# Substitutions in a minibinder against a Rieske domain-containing protein

Target, a Rieske domain-containing protein or one domain of it: MTWLDICALDDINLLGSRIVAGPKGDIAIFRTSDDEVFALDDRCPHKGGPLSQGLIYGKRVACPLHNWQIELESGEAVAPDVGCAHRHDVKVENGRVLLALKSMAACA

Starting minibinder, 73 residues: SEPALLRRAREGSEAAVRRALARGESSYALLRAMQPVKQALIDSARRAGLDYDEVLEEYVPIHEEALAIHKNN

Structure prediction before any mutation:
């Protein structure tokens, strides 16, 4: 698995995101209030809304178009909505955000 | 206080959306127009020692209502 060095953690605003071009489309990297990072395809499973422009709280992002809440850890929509955004492996090491673009199947 | 911060965020969000609509901008541009309001809310919550996650969760319906203005025009 190849880890791509994307940016410093502090280059991503608190409760914000950063878009990275991936091989199958844009990937959003989210920063939570406790400085964890999560990566999902930048499209809501409902109708493709830009999750990167959503509101982050806890470990969820609310899609700005229709308020589907997506769990950042799994990419799965919060009930009663059903669907998932593809999840990518991401981590923080030594203050750097590293992304693995070779994906596993993200959604259950 | 949190209610005051959220009132300011509501006013800012609605103003940003109305300005973008007056310029004929698309739905995605409306989202971008609201990003500075979101950031200001987070910064204000930080200075006030408030729980960012709770404040942002409370902002969700406000953000939705502001965005919905375009549907009424």
């Amino acid at each position: 698995m190849t880890w791509l060095d994307i940016c410093a953690l502090d280059d991503i605003n608190l409760l914000g995101s950063r878009i990275v071009a991936g091989p199958k489309g844009d990937i959003a990297i989210f920063r939570t209030s406790d400085d964890e990072v999560f990566a999902l395809d930048d499209r809501c499973p409902h109708k493709g809304g830009p999750l990167s422009q959503g509101l982050i709280y806890g470990k969820r992002v609310a899609c700005p178009l229709h308020n589907w809440q997506i769990e950042l850890e799994s990419g799965e929509a919060v009930a009663p909505d059903v669907g998932c955004a593809h999840r990518h492996d991401v981590k923080v090491e030594n203050g750097r955000v590293l992304l693995a673009l070779k994906s596993m199947a993200a959604c259950a | 206080s949190e209610p005051a911060l959220l009132r300011r965020a509501r006013e800012g969000s609605e103003a940003a959306v109305r300005r973008a609509l007056a310029r004929g901008e698309s739905s995605y541009a409306l989202l971008r127009a609201m990003q500075p309001v979101k950031q200001a809310l987070i910064d204000s919550a930080r200075r006030a020692g408030l729980d960012y996650d709770e404040v942002l969760e409370e902002y969700v319906p406000i953000h939705e209502e502001a965005l919905a203005i375009h549907k009424n025009n």

The site combines strand residues of the target, including Leu15, Leu55, Tyr57 and Asn67, with loop residues such as Leu14, Ser33, Pro50, Gln53 and Pro64. The binder covers it with helices 2 and 3. All structures and binding effects described here come from computation, not from experiment. Below, residues belong to the binder unless marked as the target's.

1. The first variant carries p.Glu57Lys in helix 3, where the glutamate lies against target Tyr57. The substitution is predicted to be beneficial and is carried forward. Lysine meets the same ring, so the contacts do not explain the gain, though a positive charge may suit the surroundings better.

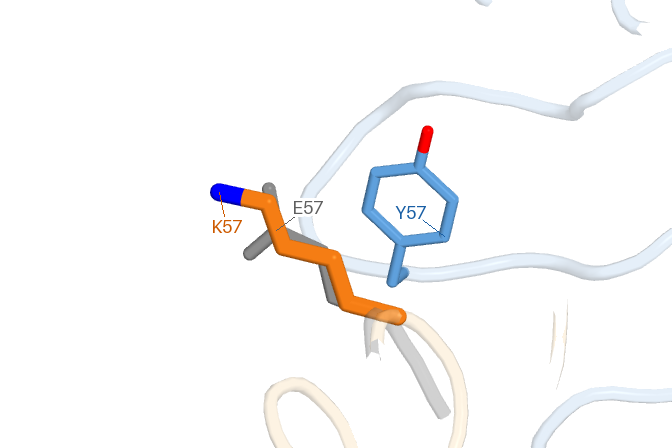
Close-up of p.Glu57Lys beside target Tyr57, with the old side chain gray, the new one orange and the target blue. Here and below, any dashes link polar atoms that lie close in one sampled model; the text follows the consensus of the predictions, so the two can differ.

2. In helix 2, p.Tyr28Leu is paired with p.Arg32Asp. Tyr28 rests on target Pro50 and Gln53, and Arg32 has a backbone hydrogen bond with that glutamine. The variant scores below the best design so far and is dropped. Asp32 hydrogen-bonds to target Gln53, but Leu28 only grazes it, and neither Leu28 nor Leu31 reaches target Pro50. Uncovering the proline may be the cost.

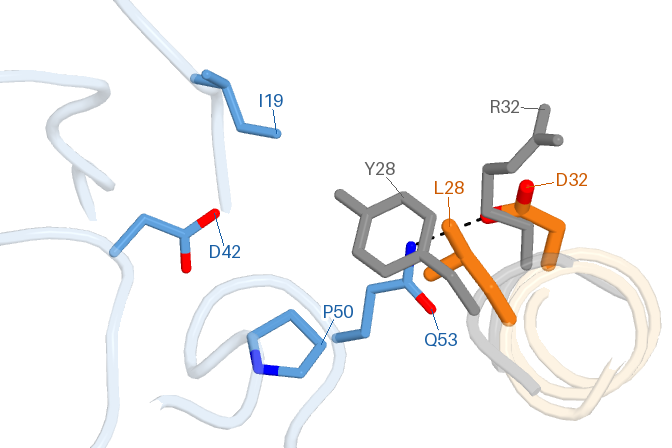
p.Tyr28Leu and p.Arg32Asp near target Pro50 and Gln53.

3. The substitution p.Leu31Ile alters a helix 2 leucine nestled among target Pro50, Gln53 and Pro64. Predicted affinity is lower, so leucine stays. Isoleucine, which branches closer to the backbone, trades target Pro50 for Leu65. Contacts also appear elsewhere, leaving no clear cause for the decline.

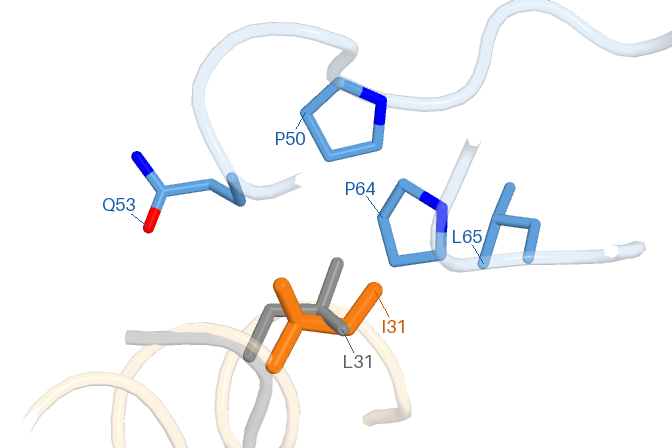
p.Leu31Ile among target Pro50, Gln53, Pro64 and Leu65.

4. Helix 3 receives p.His63Tyr and p.Leu67Ile. His63 sits against target Leu55 and Pro64, while Leu67 skims target Pro64 and Leu65. The pair is expected to hurt and is set aside. Tyr63 keeps the histidine's partners and adds a hydrogen bond to the target Gln53 backbone, and Ile67 settles on target Pro64. These contacts do not account for the loss.

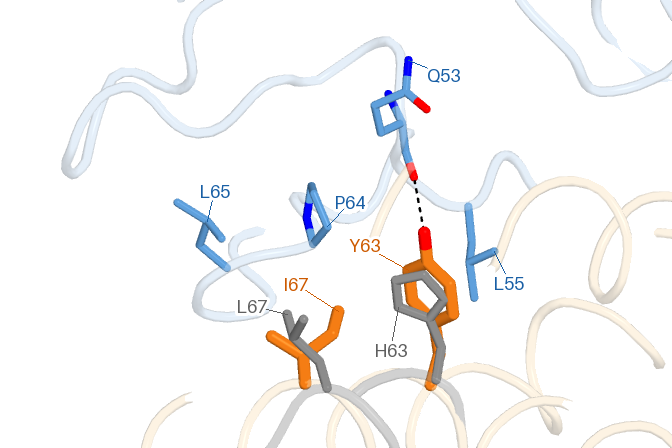
p.His63Tyr and p.Leu67Ile with target Gln53, Leu55, Pro64 and Leu65.

5. Next, p.Tyr28Arg accompanies the reversion p.Lys57Glu. Tyr28 touches target Pro50 and Gln53, and Lys57 touches target Tyr57. This variant is predicted to be strongly deleterious and is discarded. It cannot be placed reliably on the target. Undoing the earlier gain probably contributes, but the arginine's share is unknown.

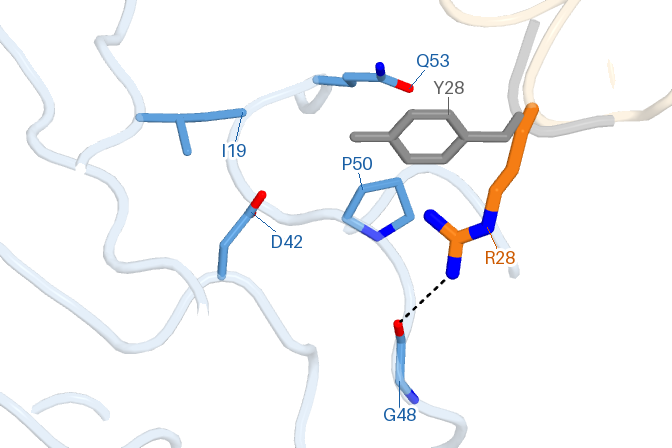
p.Tyr28Arg near target Gly48, Pro50 and Gln53.

6. In helix 2, p.Gln39His replaces a glutamine that leans on target Asn13. The predicted effect is neutral, and glutamine is retained. Histidine makes the same contact, suggesting that either polar side chain can serve.

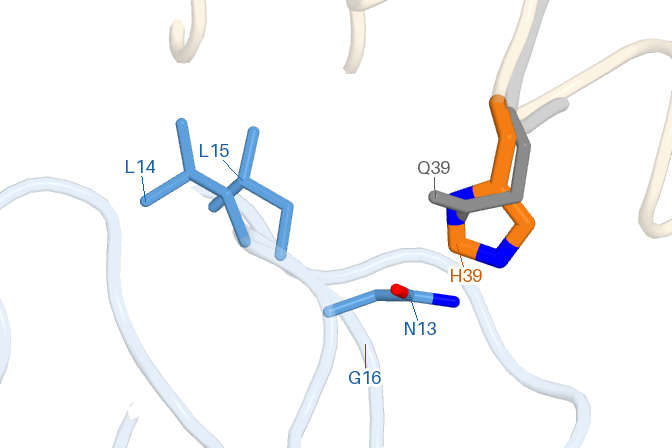
p.Gln39His beside target Asn13, Leu14 and Leu15.

7. This variant combines p.Tyr28Ile with p.Asp53Thr. Tyr28 covers target Pro50 and Gln53; Asp53, in helix 3, touches target Tyr57 and hydrogen-bonds to target Ser33 and the Gly58 backbone. It scores far below the best design so far and is rejected. No dependable binding arrangement emerges. Losing the aromatic ring, the carboxylate's hydrogen bonds or both could be responsible.

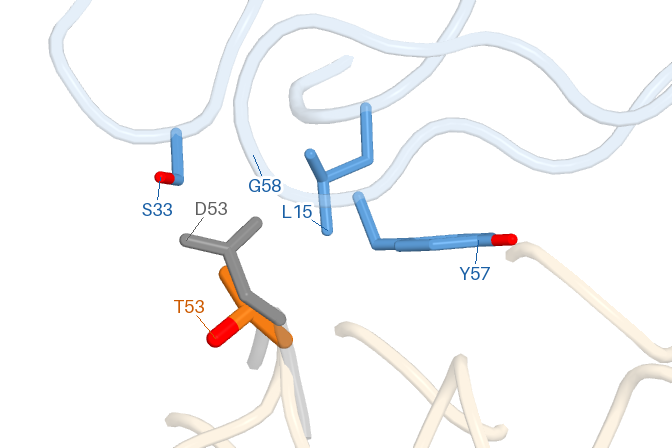
p.Asp53Thr, overlaid on the earlier design's pose, with target Ser33, Tyr57 and Gly58.

8. Here p.Leu31Ile returns alongside p.Leu56Met. Leu31 contacts target Pro50, Gln53 and Pro64, while Leu56 in helix 3 bridges target Leu15 and Leu55. Predicted affinity is much higher, and both substitutions are kept. Ile31 again exchanges target Pro50 for Leu65, and Met56 lies on target Leu55 and Tyr57. Lys38 gains a hydrogen bond to the target Gly54 backbone, as it also does in variant 3. Because p.Leu31Ile alone is unfavorable, the gain probably comes from flexible methionine fitting the strand surface, by itself or in concert with Ile31.

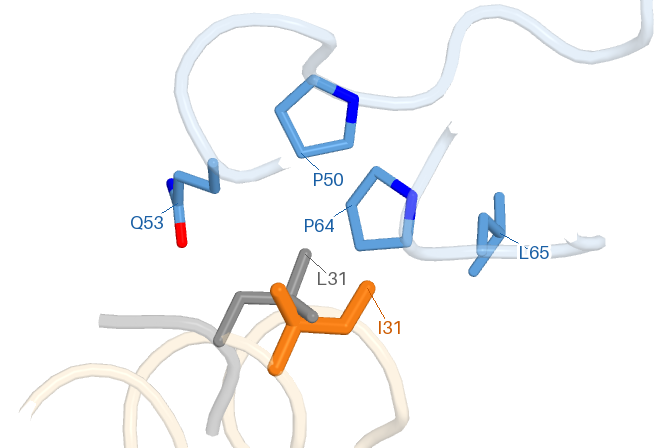
p.Leu31Ile with target Pro50, Gln53, Pro64 and Leu65.

9. The substitutions p.Val60Tyr and p.Glu64Ile fall a turn apart in helix 3. Val60 fits against target Leu55, Tyr57 and Ala62, and Glu64 hydrogen-bonds to target Asn67. Together they are expected to hurt badly, and neither is adopted. The modelled complex is too uncertain for contacts to be read. Tyrosine may be too bulky for the valine's space, although its effect is not isolated.

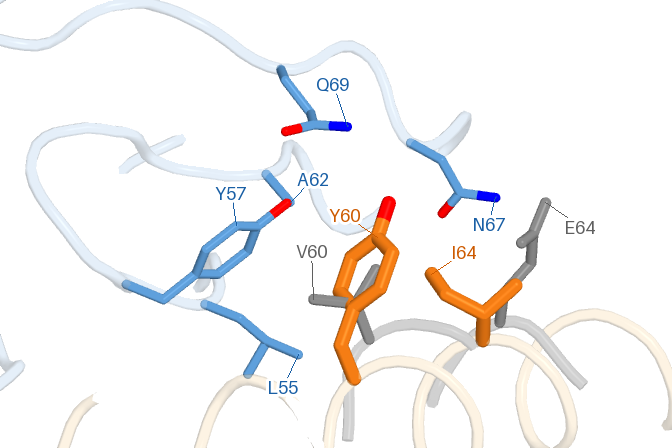
p.Val60Tyr and p.Glu64Ile facing target Leu55, Tyr57, Ala62 and Asn67.

10. On its own, p.Glu64Ala shortens the side chain that bonds to target Asn67. The variant scores level with the best design so far, which stands. Alanine has no lasting contact with the target, so this hydrogen bond appears to add little, perhaps because water serves the same groups equally well.

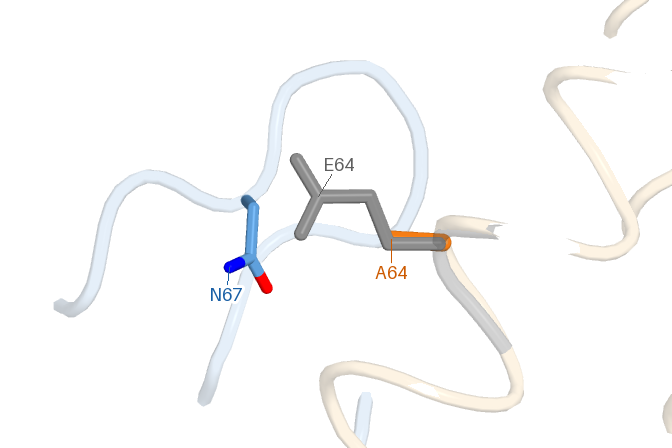
p.Glu64Ala opposite target Asn67.

11. Late in helix 3, p.Leu67Met changes a leucine now resting on target Leu65. It is expected to help and joins the design. Met67 only brushes target Pro64 and Leu65, but Ile31 picks up target Pro50 and Met56 shifts from target Tyr57 to Leu15, while Gln39 loses a hydrogen bond to target Asn13. The benefit may be indirect, through resettled packing.

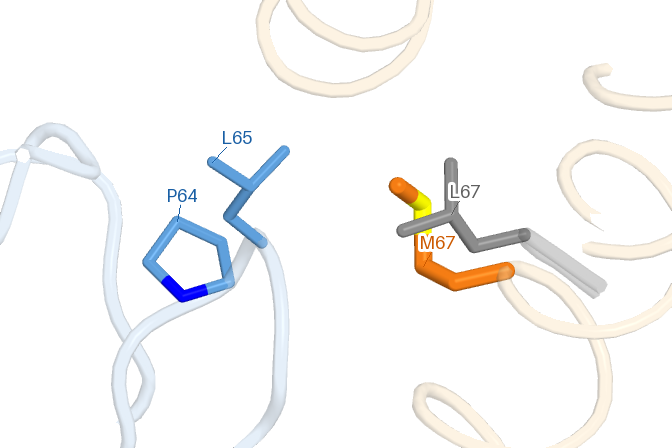
p.Leu67Met near target Pro64 and Leu65.

12. Toward opposite ends of helix 3 come p.Tyr52Leu and p.Lys71Glu. Tyr52 lies across target Leu14 and Leu15, and Lys71 just reaches target His66. The variant scores above the best design so far and replaces it. Leu52 keeps only target Leu14, and Glu71 remains as marginal as the lysine. A compact aliphatic contact or the charge reversal might help, but the two cannot be separated.

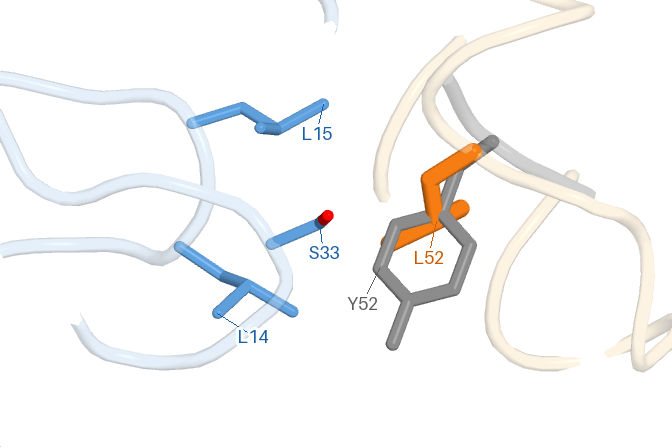
p.Tyr52Leu beside target Leu14, Leu15 and Ser33.

13. Helix 2 takes p.Arg32Glu and p.Gln35His. Arg32 grazes target Gln53, whereas Gln35 presses against it and hydrogen-bonds to its backbone. The combination is predicted to be deleterious and is left out. Glu32 stays peripheral, and His35 bonds to target Gln53 without the backbone interaction. That lost bond is a plausible cause, as is the acidic residue at position 32, a feature shared with variant 2.

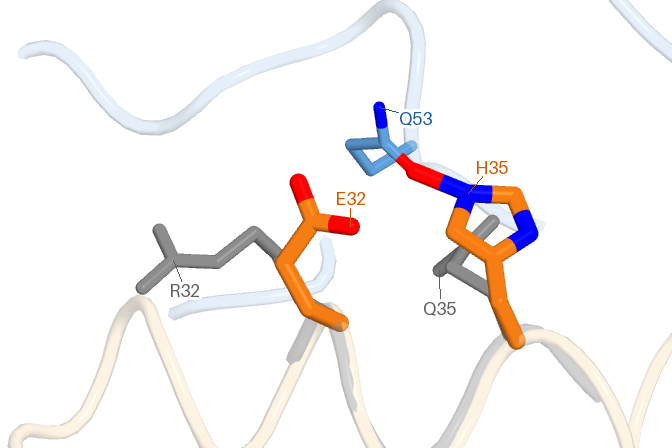
p.Gln35His and p.Arg32Glu around target Gln53.

14. Now p.Glu64Ala is joined by p.Ile69Thr. Glu64 bonds to target Asn67, while Ile69, also in helix 3, has no persistent target partner. Predicted affinity is about the same, and neither is kept. Ala64 touches target Asn67 and Thr69 stays off the interface, again suggesting that the hydrogen bond is dispensable.

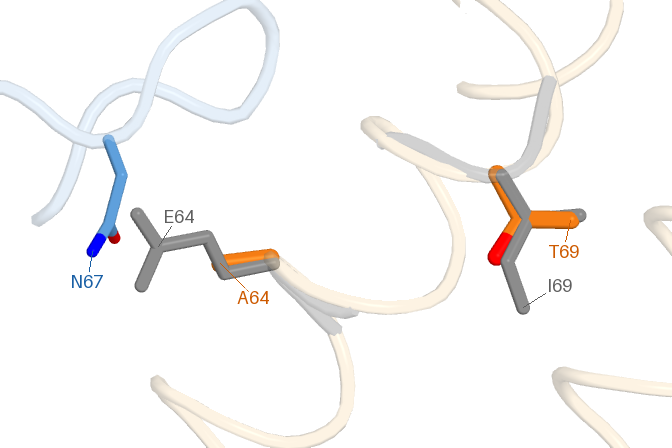
p.Glu64Ala and p.Ile69Thr with target Asn67.

15. With p.Leu52Gly, the side chain lying on target Leu14 is removed. The change is predicted to be neutral, and leucine remains. Glycine makes only glancing contact with target Leu15, so leucine's packing seems unlikely to explain the gain in variant 12.

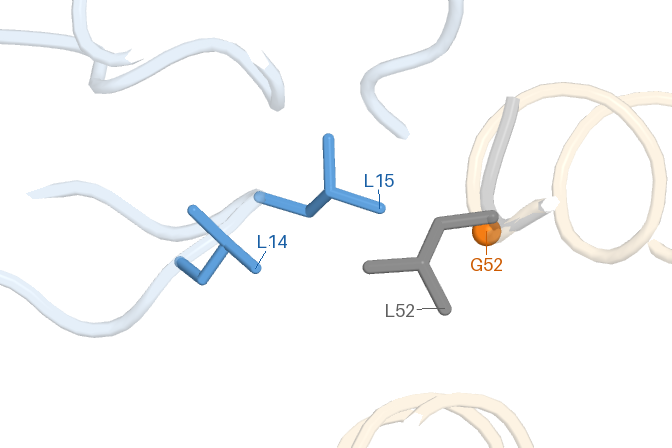
p.Leu52Gly near target Leu14 and Leu15.

16. The substitution p.Ile31Val trims a residue touching target Pro50, Gln53, Pro64 and Leu65. It is expected neither to help nor to hurt, so isoleucine stays. Valine holds only target Gln53 and Pro64, but Tyr28 now reaches target Leu65 and Asp53 meets target Tyr57, which may compensate.

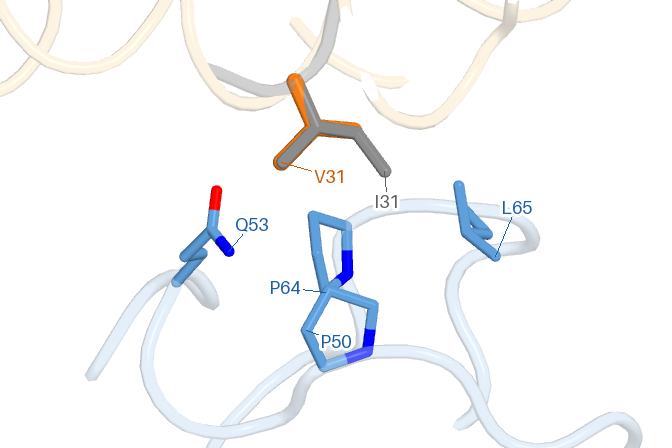
p.Ile31Val among target Pro50, Gln53, Pro64 and Leu65.

17. In helix 2, p.Lys38Met replaces a lysine that lies along target Leu55 and hydrogen-bonds to the target Gly54 backbone. Predicted affinity hardly moves, and lysine is retained. Methionine preserves the packing without the bond, suggesting that the charged tip is not essential.

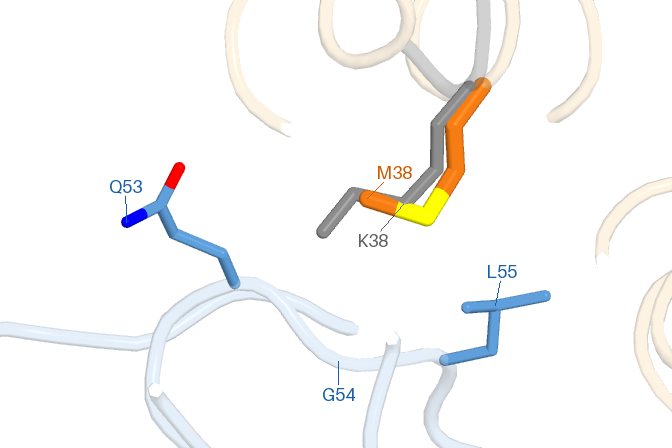
p.Lys38Met beside target Gln53, Gly54 and Leu55.

18. The substitution p.Glu64Asn puts a shorter, uncharged residue in place of the glutamate bonded to target Asn67. It scores on a par with the best design so far and is not taken up. Asn64 keeps the bond, His63 gains one to the target Pro64 backbone, and Val60 loses target Ala62. As with alanine, a negative charge here seems unnecessary.

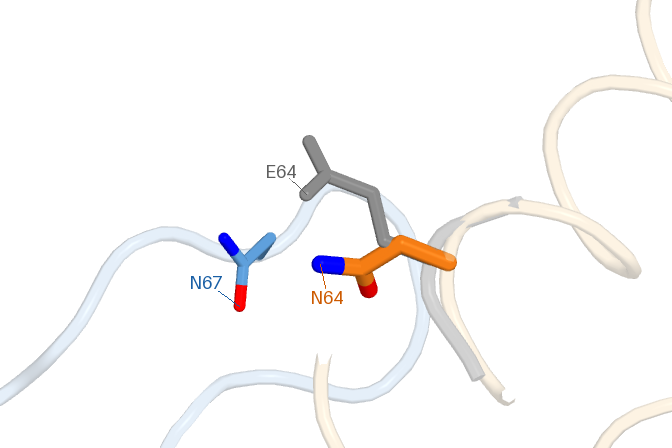
p.Glu64Asn opposite target Asn67.

The best design overall is variant 12, which carries p.Leu31Ile, p.Tyr52Leu, p.Leu56Met, p.Glu57Lys, p.Leu67Met and p.Lys71Glu. Its predicted affinity is far higher than that of the start, and its interface is modelled with confidence.

Final sequence: SEPALLRRAREGSEAAVRRALARGESSYALIRAMQPVKQALIDSARRAGLDLDEVMKEYVPIHEEAMAIHENN

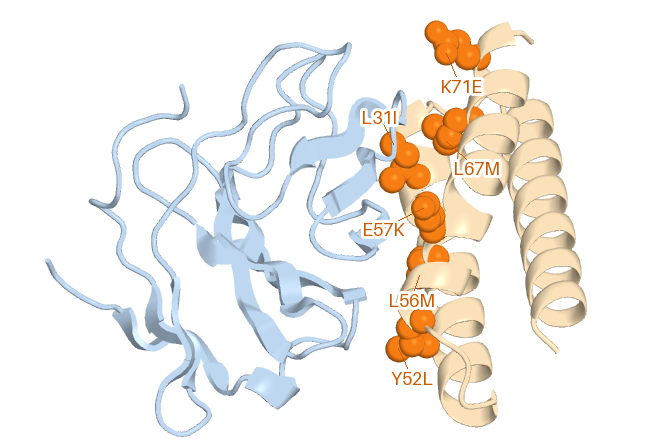
The whole final complex, with the target pale blue, the binder pale orange and side chains that differ from the start as orange spheres.

The predictions favor a binder that surrounds target Leu55, here with Lys38, Met56, Tyr59, Val60 and His63. They prefer flexible, nonpolar methionine at 56, at least alongside Ile31, and lysine over glutamate at 57, beside target Tyr57. Over the target loops bearing Pro50 and Pro64, they favor isoleucine or valine at 31 once Met56 is present, and methionine at 67. The best design also retains aromatic Tyr28 and the hydrogen bonds from Gln35 to the target Gln53 backbone and from Asp53 to target Ser33 and Gly58, although these three positions are tested only in pairs.

Positions 38, 39, 52 and 64 each tolerate the single substitutions tried. The changes to avoid, on the evidence of paired substitutions, are bulky tyrosine at 60 or 63, an acidic residue at 32, and replacement of Tyr28, Gln35 or Asp53.